The binder covers a largely helical, hydrophobic face of a LuxR C-terminal-related transcriptional regulator from Dyadobacter, where aromatic and aliphatic side chains lie among a few polar groups. All structures and all gains or losses of binding described here come from computation, not measurement.

Target sequence: MHLTKFPSFHSNAVIDGFSCLKPREWKILVLIVNDFTNSEIMNALNLKRRTILNLRNSIGDKLGLKDEHTLAIFASANRDVILFRYNLYRAKSGNQAIVLP

Starting binder, a 92-residue minibinder: DIEELFEQFLENFSNAQKILNRLAKKKFSKEEFYDLLYEITDYMLKAGIAFLNLTKEYRKKGIEDYKELEKKIKKAYKKLAEDLFEVYREKQ

Co-folded model of the target and the binder:
Amino acid sequence: MHLTKFPSFHSNAVIDGFSCLKPREWKILVLIVNDFTNSEIMNALNLKRRTILNLRNSIGDKLGLKDEHTLAIFASANRDVILFRYNLYRAKSGNQAIVLP
Amino acid sequence: DIEELFEQFLENFSNAQKILNRLAKKKFSKEEFYDLLYEITDYMLKAGIAFLNLTKEYRKKGIEDYKELEKKIKKAYKKLAEDLFEVYREKQ
């Protein structure tokens, strides 16, 4: 168990907005990173427009990014780090092997 | 507030650099290693958010002086990311 060494400094997962992203929110963020439009995300995930807009708002609230344009700019500028973090998230949840960017 | 945003960037970026140094210099259990990867990427992404907001504030206020600082931040951030990925590859 890794937390025994520095628990007060490293209970960071609870404080971090990225640790609060739910599975569908991560999938949407990854699609935004890959320059998918809202219509393309709707089709890829078989979700209604209102649902996509609500999920994008939830992502923005958790990350402190106030609007859809800002979220897209952030995703583009930080693509490699976001994808690296997504792979860590999937590996820690027991779903997938880690793939480097 | 520009000063606050810059302080947020520096704090998160500095914390990420400290974790990178630990990752590069020590051996860890597999679980400890991935927790540190989680933590450094949290700091890096928070620094990225602070940098984005800082850039927006400078442009809103029309401060031309920012271009050199922006270049330095971009370069430092890119190098930190490249160094992280290299450390990860070496420990696989």

The binder's second helix supplies most of the contacts. Its Leu37, Thr41, Met44 and Leu45 lie across target Val81, Phe84, Arg85 and Leu88, while its Ile49 and Leu52 reach the region around target Ile73 and Phe74. The third helix also meets target Phe84, along with the C-terminal tail. Each round mutates the best design so far, called the template, and is compared with it.

## Round 1: E39N+G48D

Both mutations fall in the binder's second helix, where Glu39 makes no lasting target contact and Gly48 grazes target Phe74 and Asn78. If E39N+G48D is tested, it should come out behind the template. Asp48 hydrogen-bonds to target Asn78, but binder Met44 loses target Val81 and binder Leu52 loses target Ile73. A carboxylate may crowd this close approach, although its effect is not isolated. The template is unchanged.

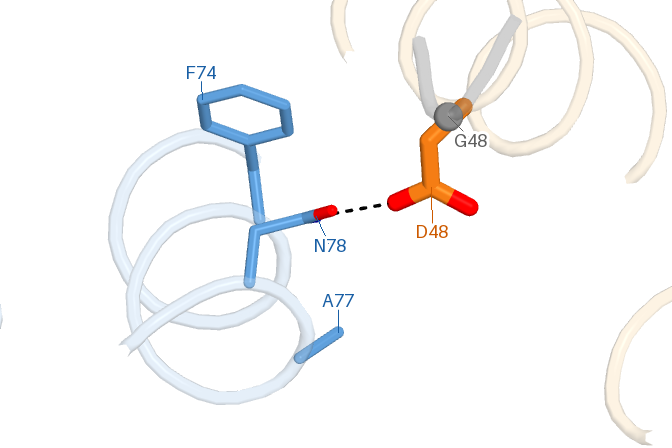
G48D is shown near target Phe74, Ala77 and Asn78, with the old side chain gray, the new one orange and target residues blue. Here and below, any dashes link polar atoms that lie close in one sampled model; the discussion ignores those that don't recur across predictions.

## Round 2: E32D+Y88R

Binder Glu32, in the second helix, has no stable partner, while Tyr88, in the third, rests against target Phe84, Ile98 and Leu100. If E32D+Y88R is made, the binder is predicted to bind about equally well. The binder repositions and Arg88 retains only target Phe84, suggesting that its tail contacts are dispensable. Neither mutation is kept.

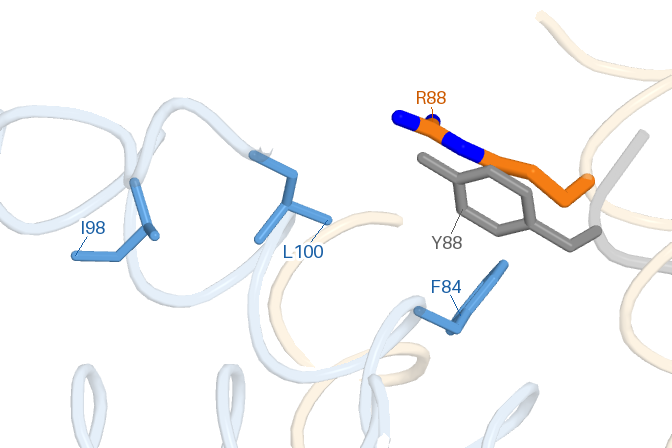
Y88R is shown with target Phe84, Ile98 and Leu100.

## Round 3: T41E

Binder Thr41, central to the second helix, touches target Phe84 and hydrogen-bonds to target Arg85. Once T41E is made, the modelled interaction is undermined. Glu41 forms a salt bridge with target Arg85 and touches Ile15 and Phe84, but the binder docks differently. The longer, charged side chain probably cannot fit the original arrangement, and Thr41 stays.

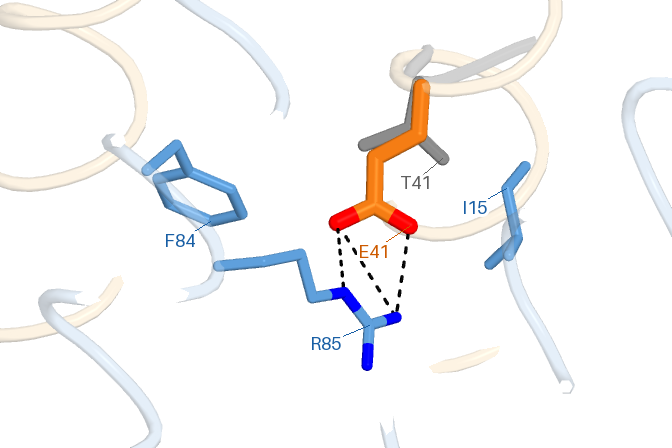
T41E is shown with target Ile15, Phe84 and Arg85, the old binder overlaid on the new pose.

## Round 4: D42Y

The neighboring binder residue, Asp42, forms a salt bridge with target Arg85. With D42Y, predicted binding stays put. After some movement, Tyr42 lies against target Phe9 and Asp16, and binder Tyr38 gains a hydrogen bond to the backbone of target Tyr89. These contacts may offset the lost charge pair. The mutation is not retained.

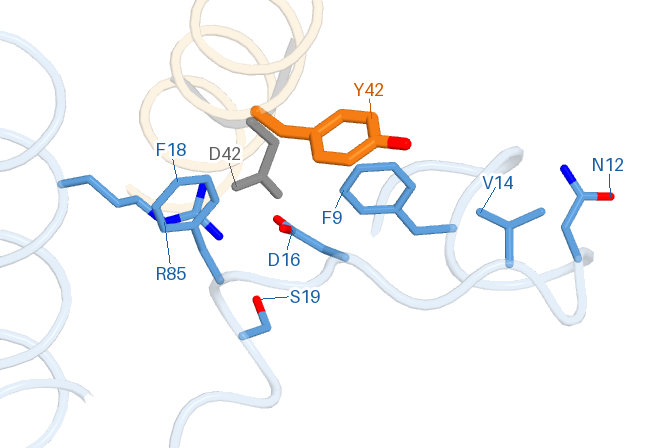
D42Y is shown with target residues including Phe9, Asp16 and Arg85.

## Round 5: L37Y+E39Y+M44I

In the binder's second helix, Leu37 contacts target Phe84 and Leu88, Glu39 is unengaged, and Met44 contacts target Val81. If L37Y+E39Y+M44I is tested, it should come out far behind the template. No reliable complex emerges, so there are no contacts to explain the loss. A bulky ring at 37 or a branched residue at 44 could disrupt close packing. All three are discarded.

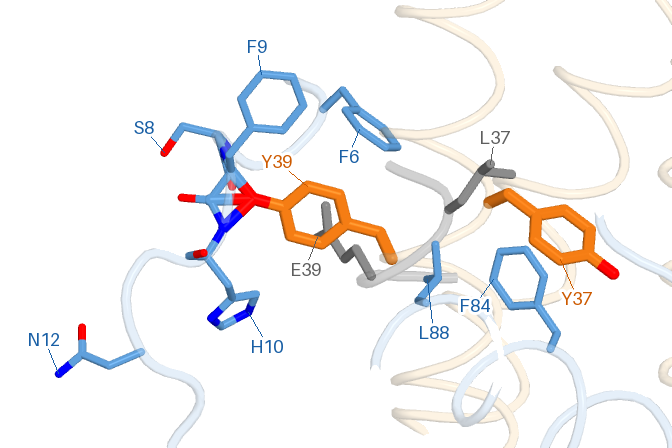
E39Y and L37Y are shown with target residues including Phe9, Phe84 and Leu88.

## Round 6: E39T+L45I

Binder Glu39 again has no lasting partner, whereas Leu45, on the same helix, sits against target Phe18, Val81 and Arg85. If E39T+L45I is made, the binder is expected to bind about as well as before. In an adjusted pose, Ile45 touches target Phe18, Phe74, Asn78 and Val81, and Thr39 remains free. This patch apparently accepts either aliphatic isomer. The template stands.

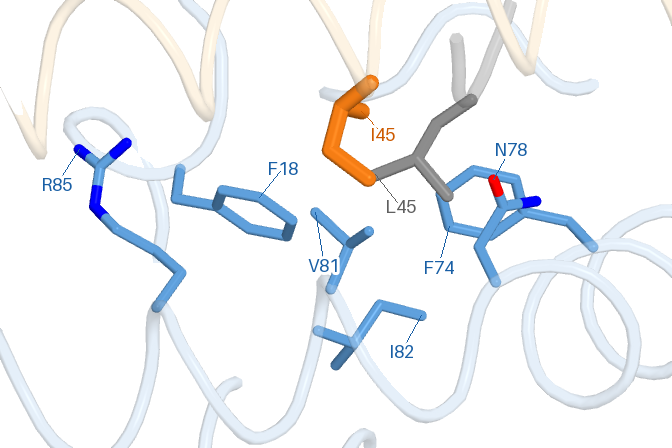
L45I is shown with target residues including Phe18, Phe74, Asn78 and Val81.

## Round 7: T41I

This mutation replaces the hydroxyl-bearing binder Thr41, which lies against target Phe84 and hydrogen-bonds to target Arg85. Once T41I is made, the predicted interaction is severely undermined, and the binder cannot be placed with confidence. Isoleucine is larger and cannot hydrogen-bond through its side chain. Together with T41E, this suggests that the site needs a small polar residue. Thr41 remains.

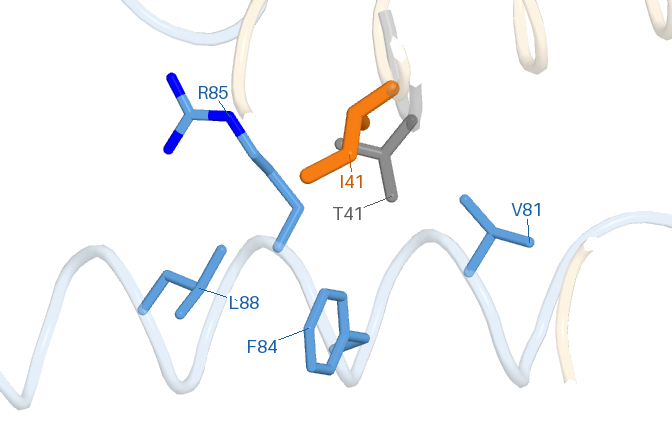
T41I is shown with target Val81, Phe84, Arg85 and Leu88.

## Round 8: Y88I

Binder Tyr88 spans target Phe84, Ile98 and Leu100 from the third helix. What happens to predicted binding with Y88I is that it stays about level. Ile88 keeps target Phe84 and Leu100, although the binder moves and its Leu84 loses target Phe84. An aromatic ring seems unnecessary here in this template, which is left unchanged.

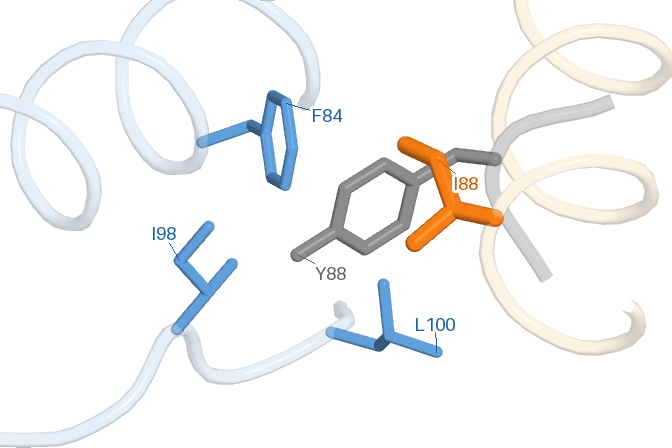
Y88I is shown with target Phe84, Ile98 and Leu100.

## Round 9: K46R

Binder Lys46, in the second helix, only brushes target Ile15 and Asp16. If K46R is tested, it should come out far ahead of the template. The binder settles somewhat differently, yet Arg46 merely skims target Ile15, and binder Leu45 loses target Arg85. These contacts do not explain so large a predicted gain. The K46R design becomes the template.

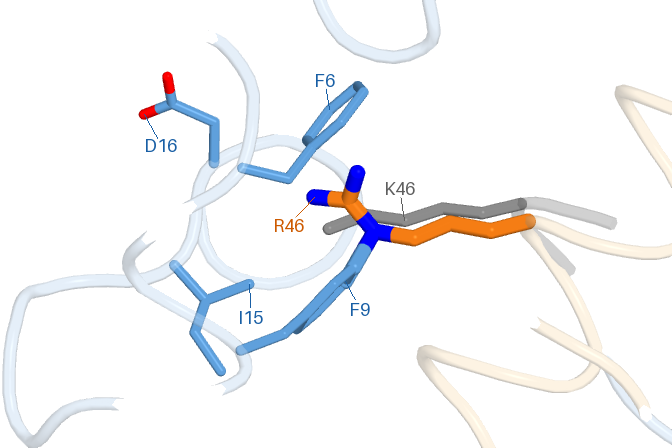
K46R is shown with target Phe6, Phe9, Ile15 and Asp16.

## Round 10: A81M

Binder Ala81, in the third helix, makes marginal contact with target Val81. If A81M is made, the binder is predicted to bind worse. Met81 reaches target Asp80 and Val81, but the binder is displaced and its Tyr77 no longer rests against target Asn78. The added bulk may compete with that nearby tyrosine. The mutation is set aside.

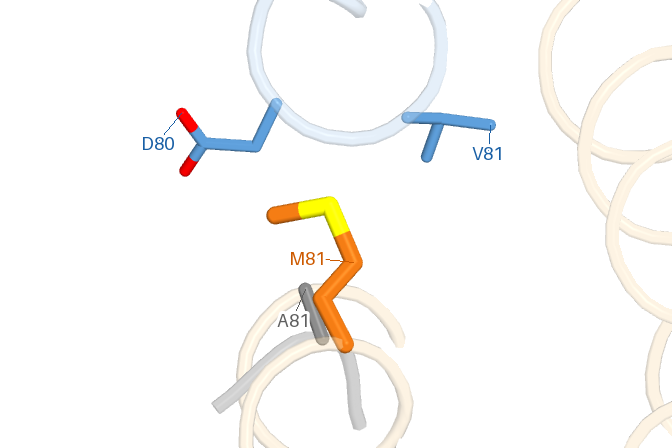
A81M is shown with target Asp80 and Val81.

## Round 11: E4L+Y88F

Binder Glu4, in the first helix, has no persistent target contact, and Tyr88 still touches target Phe84, Ile98 and Leu100. Once E4L+Y88F is made, the computed interaction is preserved. Phe88 keeps the same partners and Leu4 finds none, so the tyrosine hydroxyl appears to contribute little. Neither mutation is carried forward.

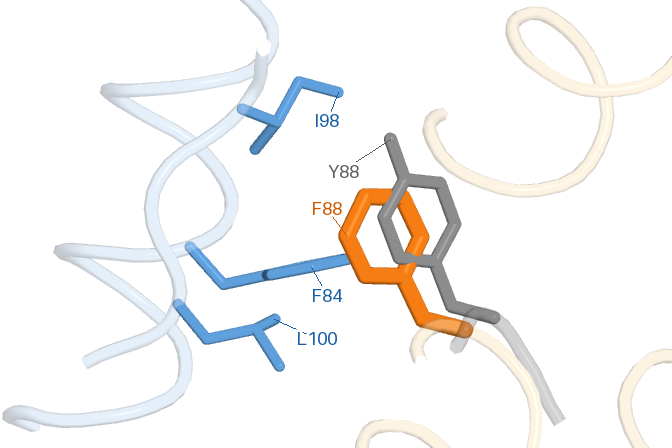
Y88F is shown with target Phe84, Ile98 and Leu100.

## Round 12: D42Y+Y88I

In this template, binder Asp42 touches target Ile15 and pairs with Arg85, while binder Tyr88 covers target Phe84, Ile98 and Leu100. With D42Y+Y88I, predicted binding goes down sharply. Tyr42 contacts only target Asp16, Ile88 gives up target Ile98, and binder Leu84 slips off target Phe84. Each mutation was tolerated alone in the starting design, so either their losses compound or the Arg46 template is less accommodating. Both are dropped.

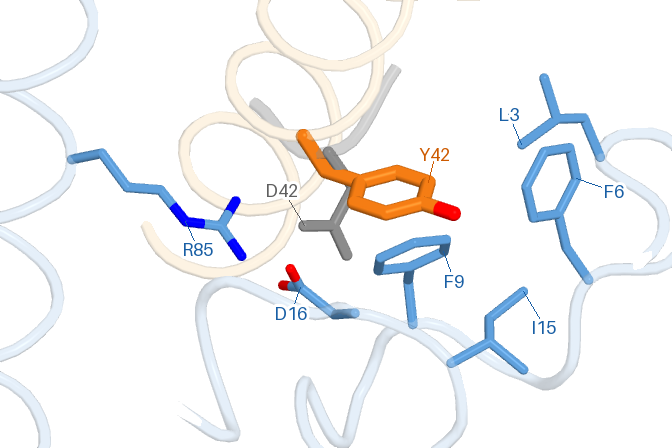
D42Y is shown with target residues including Ile15, Asp16 and Arg85.

## Round 13: L52Y

Binder Leu52, further along the second helix, nestles against target Thr70, Ile73 and Phe74. If L52Y is tested, it should come out behind the template. Tyr52 hydrogen-bonds to target Thr70 but loses Phe74, and binder Lys56 forfeits its own bond to that threonine as the pose changes. The ring probably fits less well than leucine, which is retained.

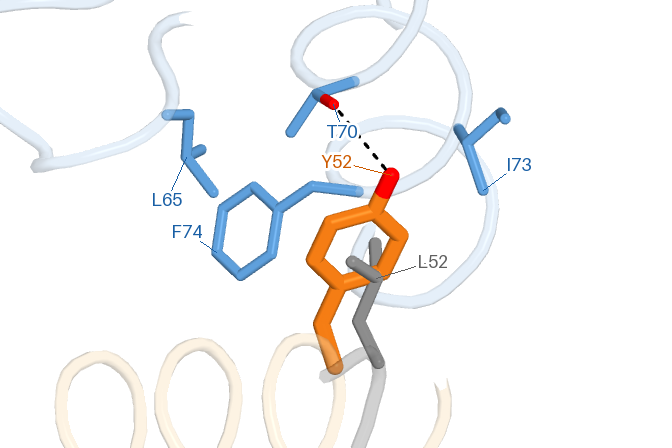
L52Y is shown with target Leu65, Thr70, Ile73 and Phe74.

## Round 14: R59Y

Binder Arg59, near the end of the second helix, has no consistent target contact. If R59Y is made, the binder is expected to bind equally well. Tyr59 is likewise out of reach, which plausibly accounts for the lack of effect. The template does not change.

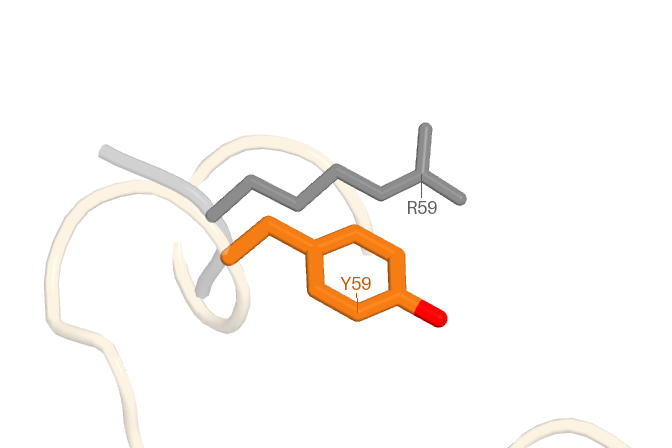
R59Y is shown with no target residue close enough to draw.

## Round 15: E4A+I49M

Binder Glu4 is unengaged, while Ile49, in the second helix, contacts target Leu65 and Phe74. Once E4A+I49M is made, the modelled interaction is weakened. Met49 extends to target Leu63 as well, but binder Thr41 loses its packing against target Arg85, as does binder Tyr77 against target Asn78. With Ala4 making no contact, the longer residue at 49 is the likelier cause. Neither is kept.

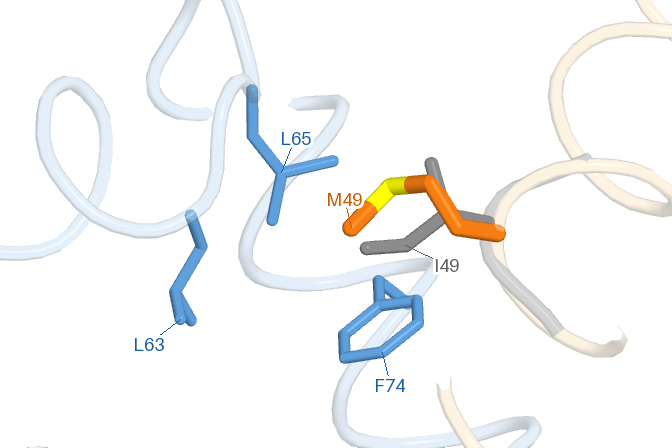
I49M is shown with target Leu63, Leu65 and Phe74.

## Round 16: R46Y

Binder Arg46 has only a glancing contact with target Ile15. What happens to predicted binding with R46Y is that it stays put. Tyr46 lies against target Ser11 and Ile15, and binder Ile49 trades target Leu65 for Phe9 and Ser11. Since tyrosine matches arginine, the advantage over lysine is unlikely to depend on positive charge. Arg46 stays in the template.

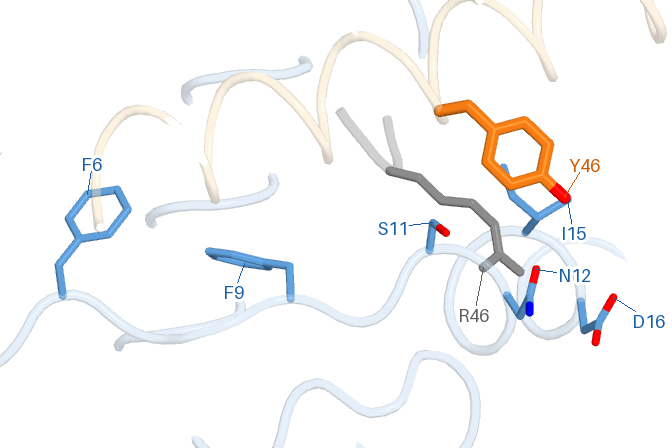
R46Y is shown with target residues including Phe9, Ser11 and Ile15.

## Round 17: L45I+I49N+Y77F

Binder Leu45 contacts target Phe18, Phe74, Asn78 and Val81, and binder Ile49 contacts target Leu65 and Phe74. In the third helix, Tyr77 touches target Val81 and hydrogen-bonds to Asn78. If L45I+I49N+Y77F is tested, it should come out far behind the template. Ile45 keeps its partners, but Asn49 retains only target Phe74 and Phe77 disengages. The missing hydroxyl and a polar amide on a hydrophobic patch are both plausible causes. The set is rejected.

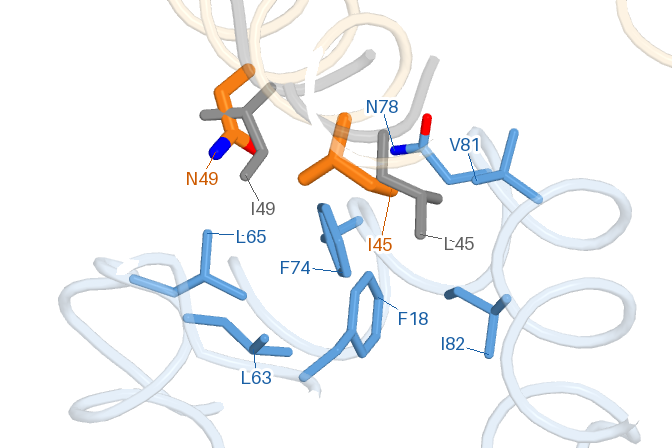
L45I and I49N are shown with target residues including Phe18, Leu65, Phe74 and Val81.

## Round 18: R59Y+Y77R+A81M

Binder Arg59 is free, Tyr77 touches target Val81 and bonds to Asn78, and binder Ala81 lies just within reach of target Val81. If R59Y+Y77R+A81M is made, the binder is predicted to bind better, and this design becomes the template. Arg77 hydrogen-bonds to target Asn78 and the backbone of Ala77, Met81 covers target Asp80, Val81 and Phe84, and Tyr59 meets target Met1. In the altered pose, binder Arg46 also bonds to target Ser11. Alone, A81M was unfavorable and R59Y neutral, so a flexible arginine may make room for the methionine, but Y77R is not tested separately.

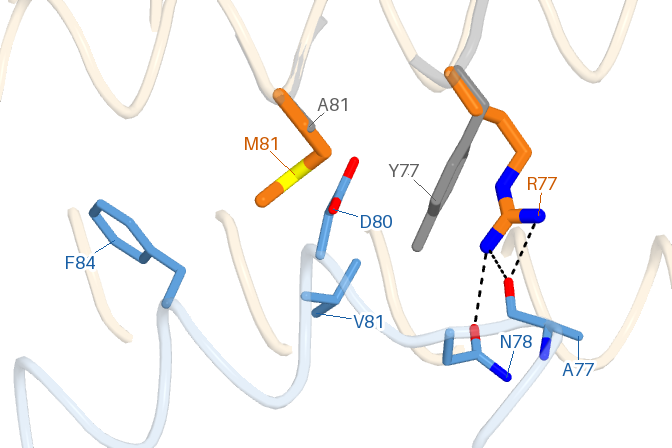
Y77R and A81M are shown with target Ala77, Asn78, Asp80, Val81 and Phe84, the old binder overlaid on the new pose.

## Round 19: I49V+K56G

In the second helix, binder Ile49 now contacts target Phe9, Ser11, Val14 and Phe74, while binder Lys56 touches target Phe6 and hydrogen-bonds to Ser8. Once I49V+K56G is made, the predicted interaction is strengthened. Val49 exchanges target Phe74 for His10, Gly56 scarcely reaches target Phe6, and binder Tyr38 and Thr41 regain target Lys92 and Val81, respectively. Smaller side chains may let the helix seat more closely against the target's N-terminal segment, though their contributions cannot be separated. Both are kept.

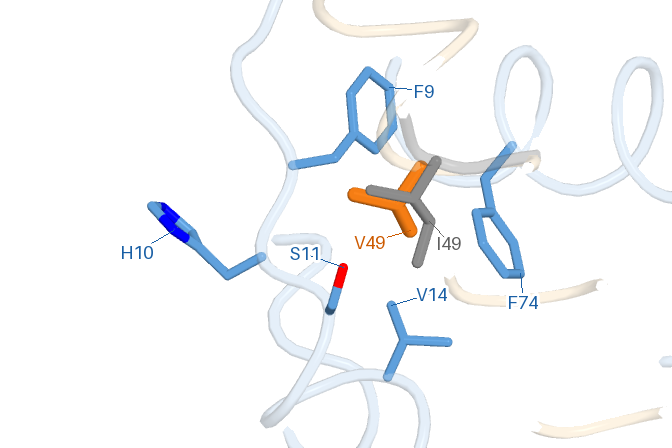
I49V is shown with target Phe9, His10, Ser11, Val14 and Phe74.

## The resulting design

The best design carries K46R+I49V+K56G+R59Y+Y77R+A81M. It is predicted to bind far better than the starting binder, and its interface is modelled with confidence.

Final binder: DIEELFEQFLENFSNAQKILNRLAKKKFSKEEFYDLLYEITDYMLRAGVAFLNLTGEYYKKGIEDYKELEKKIKKARKKLMEDLFEVYREKQ

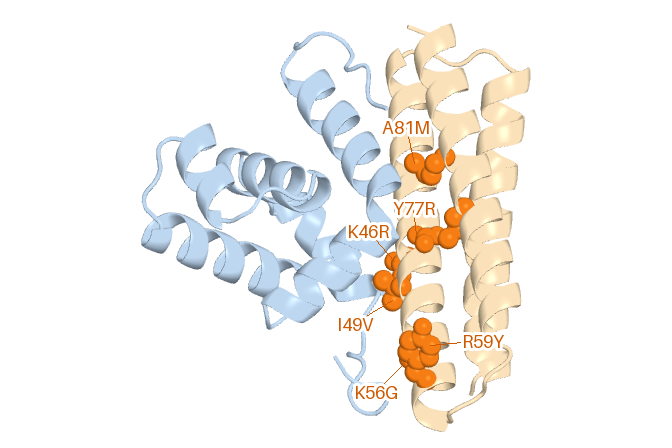
The whole final complex is shown with the target pale blue, the binder pale orange and the side chains that differ from the start as orange spheres.

## What the target favors

The predictions favor hydrophobic coverage of target Val81, Phe84 and Leu88, supplied by binder Tyr34, Leu37, Tyr38 and Met44 in the second helix and Met81, Leu84, Phe85 and Tyr88 in the third. Beside this patch, target Arg85 is best met by a small hydrogen-bonding threonine at binder position 41, with Asp42 providing a salt bridge.

Further along the binder, the predictions favor leucine or isoleucine at 45, arginine or tyrosine over lysine at 46, a compact aliphatic residue at 49 and leucine at 52. In the final model these positions engage target Phe9 through Phe18, along with Phe74. Binder position 77 appears to need a hydrogen-bond donor for target Asn78. Met81 is supported only alongside Arg77 and Tyr59, and Val49 and Gly56 only as a pair.

The changes to avoid are glutamate or isoleucine at binder position 41, tyrosine at 52 and, less certainly, aspartate at 48 and methionine or asparagine at 49. Position 88 tolerates varied side chains, but Y88I combined with D42Y is strongly disfavored in the Arg46 template. Added hydrogen bonds or salt bridges do not ensure a predicted gain when they disturb the surrounding packing.